The binder covers a mostly helical face of ParE, a plasmid stabilization protein from Pseudomonadaceae, along with a neighboring strand. It is a nanobody, and it reaches this surface with its CDR1 and CDR3 loops. Every structure and binding verdict here comes from computation, not experiment.

Target sequence, possibly one domain of the protein: MLTIALTDKAQSDLEGIHEYYATICGSVVANRIVIDVLGELESLRTFSGLGRRSEFPGVRELVLGRYPYAAPYRVKGDQVQVLRVLHHSMDR

Starting nanobody: QVQLVESGGSLVQPGGSLRLSCAASGRFSLLRVSGWFRQAPGKEREFVAAIKGGGSSTNYADSAKGRFTLSRDNTKNTVYLQMNSLKPDDTAVYYCAASVFSTGIRDPDRYNYWGQGTQVTVSS

Residues are numbered sequentially along each chain, not by an antibody scheme. Each candidate is made from, and compared with, the best design so far, called the parent. All mutations are in the binder.

What do D109N and Y111R do together in CDR3? D109 hydrogen-bonds to the target's S27, and both residues make backbone hydrogen bonds with its N31. The candidate is far less likely to bind, by the model, and has no reliable placement on ParE. Losing an acid and adding a base may unsettle the loop, but the two effects cannot be separated.

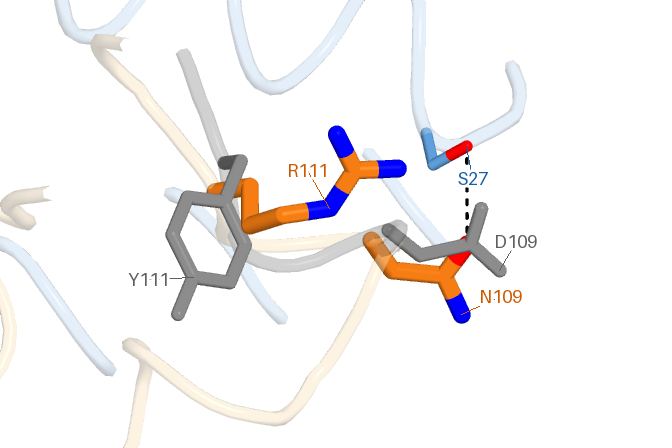
D109N and Y111R with target S27; in close-ups, old side chains are gray, new ones orange and target residues blue. These views use one predicted model apiece and draw its polar contacts as dashes; the discussion ignores those that don't recur across predictions.

How does F101L fare in CDR3? The phenylalanine lies against the target's L14, E15, H18 and V34. Predicted binding is stronger, and this candidate becomes the parent. Leucine keeps only E15 and H18, and some hydrogen bonds to target S27 and N31 disappear. However, binder S102 now hydrogen-bonds to E15 and binder V100 reaches target I35, so the gain may come from the loop settling differently.

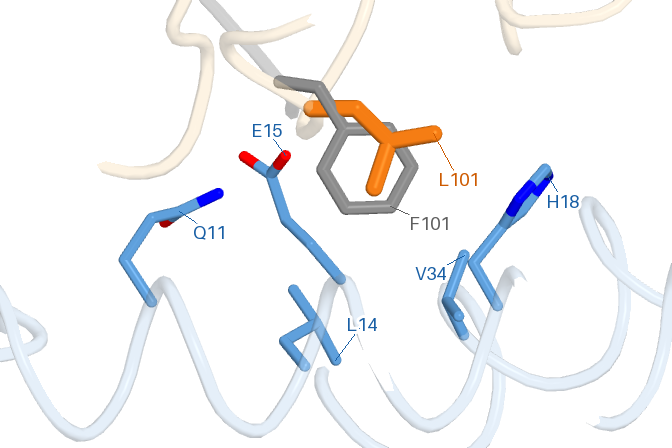
F101L with target L14, E15, H18 and V34.

What about R27Q with L30K in CDR1? R27 touches the target's E42, while L30 rests on its I4, L6, L38 and E42. This pair underperforms badly in silico, leaving the binding position uncertain. Lysine probably suits the largely hydrophobic patch poorly, and removing a positive charge beside E42 may also matter.

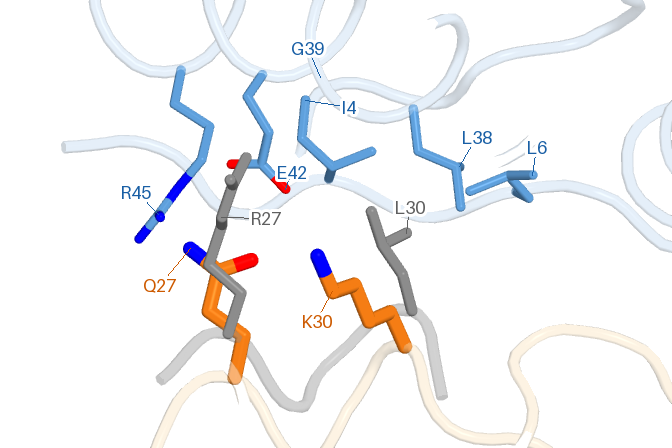
L30K and R27Q with target I4, L6, L38, E42 and R45.

What does an extra carbon do in V100I? This CDR3 valine contacts the target's I35 and L38 and makes a backbone hydrogen bond with its Q11. Predicted affinity decreases sharply. Isoleucine keeps Q11 and L38 but trades I35 for L14 and V34, while binder R110 loses its packing against target H18. The site seems to fit valine closely, so a longer side chain may displace the loop.

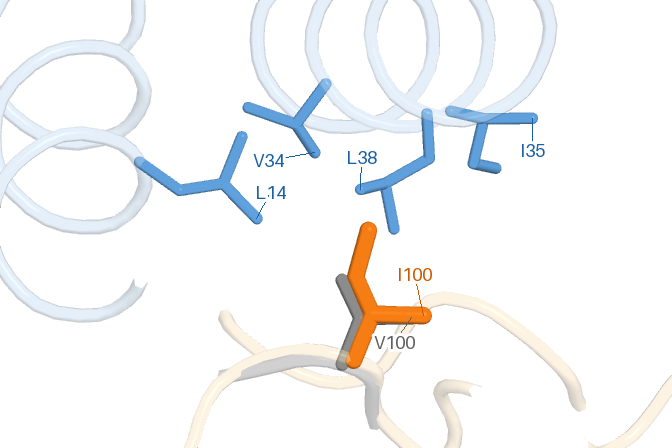
V100I with target L14, V34, I35 and L38.

How do S29D and R32S affect CDR1? S29 hydrogen-bonds to the backbone of target I4, and R32 to the backbone of target L6 and to Q11. Predicted binding is much weaker. Both bonds to the strand vanish, although S32 still bonds to Q11, and D29 sits near the target's negatively charged E42. Repulsion and the lost bonds are both plausible causes.

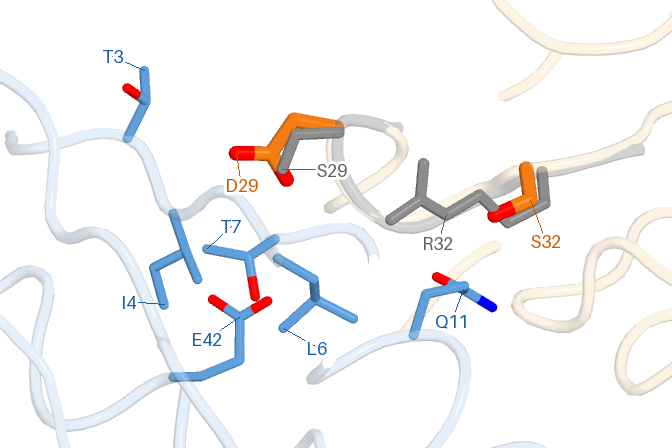
S29D and R32S with target I4, L6, Q11 and E42.

Where does L101M lead? The leucine leans on the target's E15 and H18. The candidate underperforms in silico. Methionine touches the same residues, but binder R110 loses its salt bridge with E15, perhaps because the flexible side chain supports the surrounding loop less well.

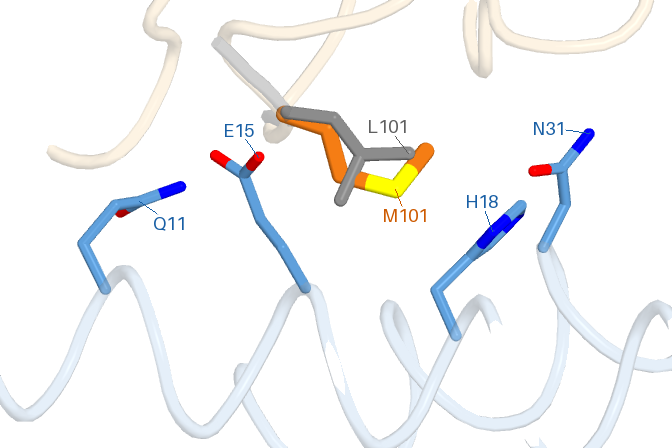
L101M with target Q11, E15, H18 and N31.

What follows from L30V with R110T? L30 covers the hydrophobic patch at target I4, L6 and L38. In CDR3, R110 forms a salt bridge with target E15 and both touches and hydrogen-bonds to H18. The model rates binding far less likely and gives no dependable arrangement. Both replacements are shorter, so either might fall short of its partners.

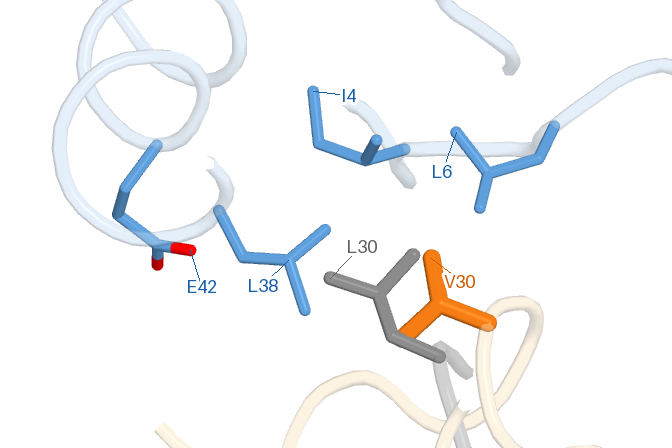
L30V with target I4, L6, L38 and E42.

What is the effect of P108E? This CDR3 proline has no lasting contact with the target. Predicted affinity decreases. Glutamate makes no steady contact either, so contacts do not explain the result, though proline's rigidity may help shape the loop.

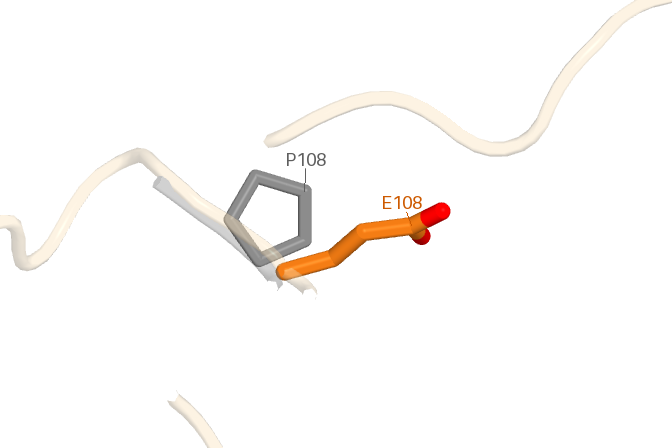
P108E, with no target residue close enough to be drawn.

And S102N? This CDR3 serine hydrogen-bonds to the target's E15 through both backbone and side chain. Predicted binding is essentially unchanged, and the parent stays. Asparagine keeps only the backbone bond, which suggests that the serine hydroxyl is dispensable.

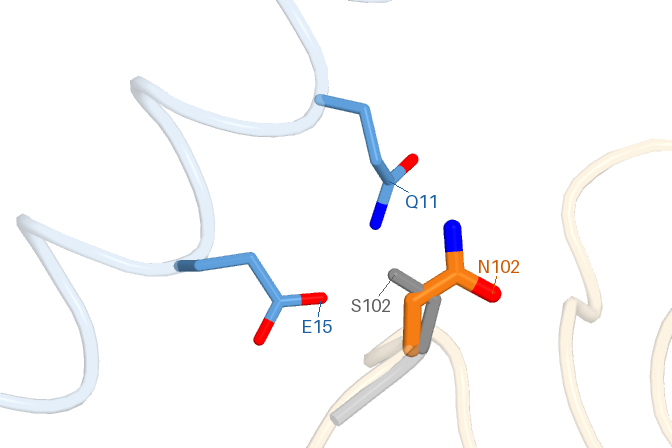
S102N with target Q11 and E15.

How does V100P combine with R110W? V100 meets the target's Q11, I35 and L38, and R110 engages its E15 and H18. The result is a large drop in predicted affinity. Proline loses I35, and tryptophan lies against target H18, A22 and S27 without arginine's salt bridge or hydrogen bond. Binder T103 also loses its bond to E15. The added nonpolar contact apparently cannot offset these losses.

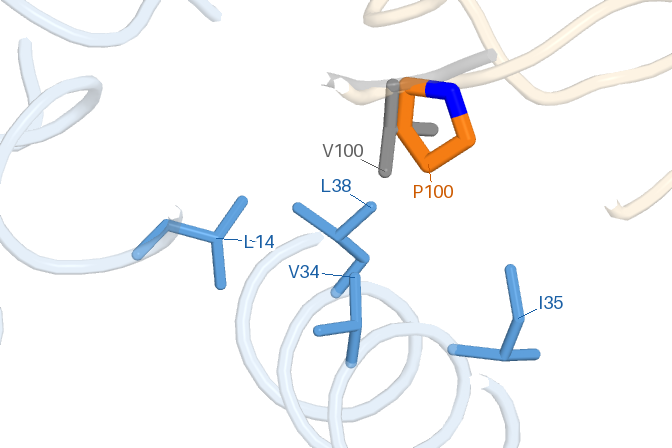
V100P with target L14, V34, I35 and L38.

What comes of S29L with L101V? S29 bonds to the backbone of target I4, and L101 touches target E15 and H18. In silico, the candidate underperforms by a wide margin, and its position on ParE is unresolved. Valine may be too short to reach H18, but the CDR1 mutation prevents a firm attribution.

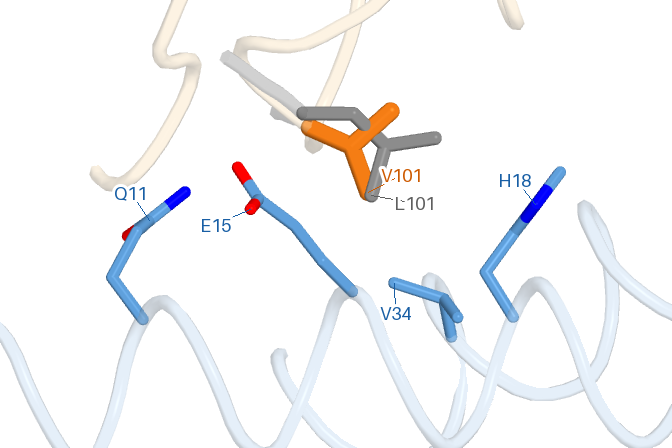
L101V with target Q11, E15, H18 and V34.

What happens with S102A and T103D? Both of these CDR3 residues hydrogen-bond to the target's E15. Predicted binding is weaker. Alanine keeps the backbone bond, while aspartate replaces threonine's bond with a negative charge next to E15. Since S102N gave up the serine's side-chain bond at no clear cost, repulsion from D103 is the likelier cause.

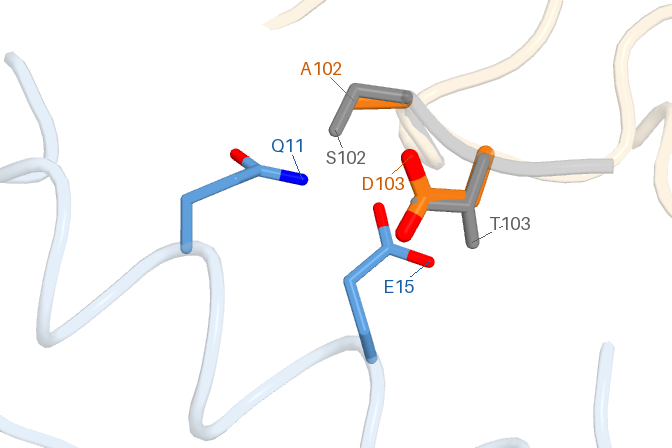
S102A and T103D with target Q11 and E15.

How does V100I behave alongside T103A? The valine sits against target I35 and L38, and the threonine bonds to target E15. This candidate is much less likely to bind, by the model, which cannot place it with confidence. V100I alone was already very costly, so little can be inferred about alanine.

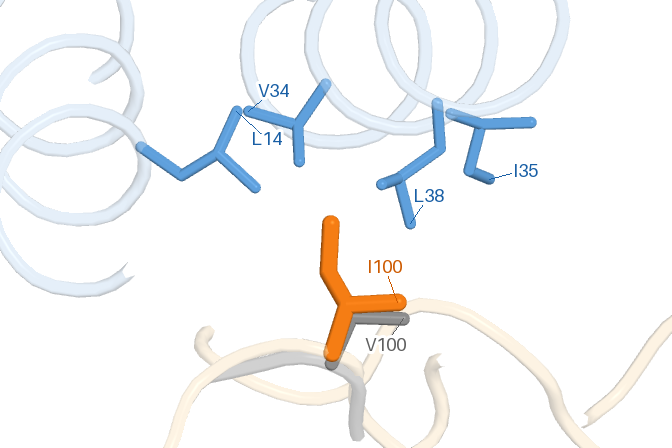
V100I with target L14, V34, I35 and L38.

What do L30F and S102R bring? L30 contacts the target's I4, L6, L38 and E42, and S102 bonds to its E15. Predicted affinity increases, making this the new parent. Phenylalanine stays on I4, L6 and L38. Arginine keeps the backbone bond to E15, adds a salt bridge with it, touches target Q11 and hydrogen-bonds to S12. Binder T103 and R110 lose their links to E15, and R110 its hydrogen bond to H18. A ring on the hydrophobic patch and a base near the acid both make chemical sense, but neither is tested alone.

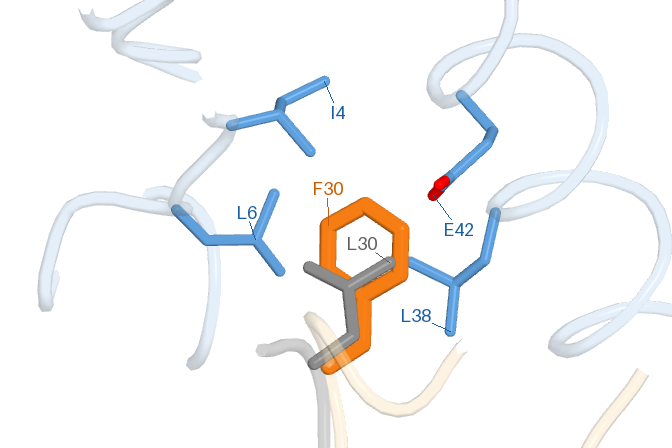
L30F with target I4, L6, L38 and E42.

How do L101Q and R102Y compare with this parent? L101 now touches only the target's H18, while R102 engages its Q11, S12 and E15. Predicted binding is far weaker, with no trustworthy model of the complex. The pair removes a hydrophobic side chain and a positive charge together, and either loss could be responsible.

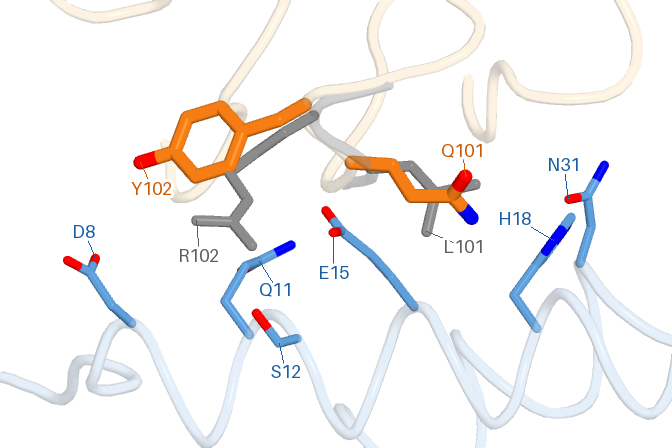
R102Y and L101Q, laid onto the earlier design's pose, with target D8, Q11, S12, E15 and H18.

What about S29L with L101Y? In this parent, S29 only grazes the target's I4, E42 and R45, and L101 rests on its H18. The candidate outperforms in silico and takes over as parent. L29 lies against E42 and R45. Y101 contacts target E15, H18 and V34 and hydrogen-bonds to H18 and N31. Binder R27 gains a salt bridge with E42, and T103 bonds to E15 again. Tyrosine may suit this partly polar site because it offers a hydroxyl that phenylalanine lacks, although L29 may share the credit.

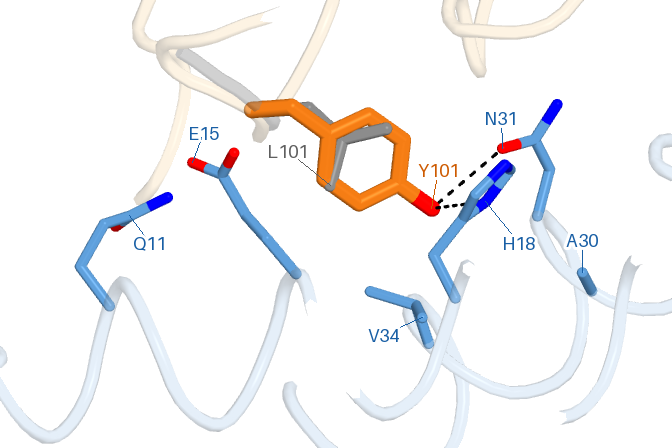
L101Y with target E15, H18, N31 and V34.

What does removing a hydroxyl do in Y113F? This CDR3 tyrosine lies against the target's I35. Predicted affinity holds about level, so the parent is kept. Phenylalanine preserves the contact, suggesting that the ring is what matters. In CDR1, F28 gains contact with target I35 and L38, while R27 and L29 lose their interactions with E42.

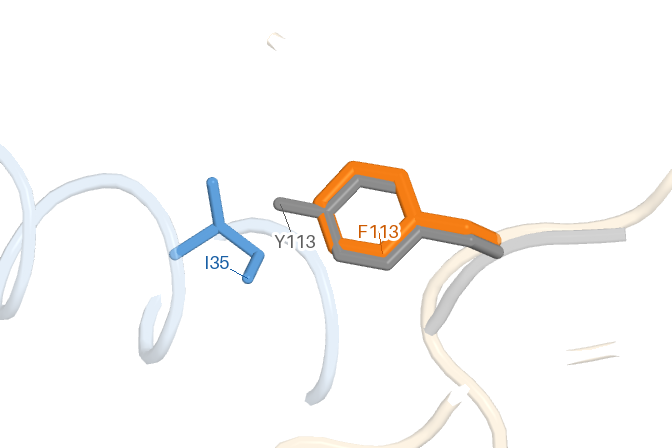
Y113F with target I35.

The best design overall carries S29L, L30F, F101Y (by way of leucine) and S102R. Its predicted binding is much stronger than that of the starting nanobody, and its interface is modelled with confidence.

Final sequence: QVQLVESGGSLVQPGGSLRLSCAASGRFLFLRVSGWFRQAPGKEREFVAAIKGGGSSTNYADSAKGRFTLSRDNTKNTVYLQMNSLKPDDTAVYYCAASVYRTGIRDPDRYNYWGQGTQVTVSS

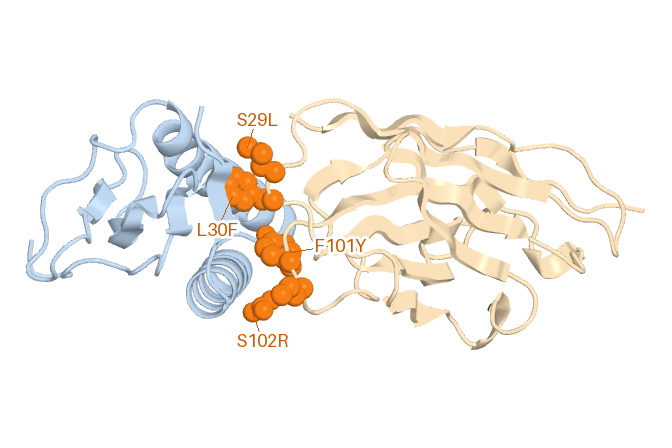
The final complex, with the target pale blue, the binder pale orange and side chains that differ from the start as orange spheres.

Against this face of ParE, the predictions favor well-fitted hydrophobic side chains flanked by positive charges. Binder position 30 does best in designs with phenylalanine over target I4, L6 and L38. Position 100 favors valine against I35 and L38, and position 113 accepts either tyrosine or phenylalanine on I35. The best design also has leucine at 29 beside E42 and R45, and tyrosine at 101, combining packing with hydrogen bonds to H18 and N31.

Arginines meet the target's acids in the final model: binder R27 pairs with E42, R102 with D8, and R110 with E15. Binder R32 and T103 hydrogen-bond to target Q11 and E15 respectively, while D109, Y111 and N112 hold target N31.

The predictions disfavor isoleucine at 100, methionine at 101 and glutamate in place of P108. Evidence from paired mutations is less certain, but it argues against acids near target E15 or E42, lysine or valine at 30, valine or glutamine at 101, and removing the interface arginines.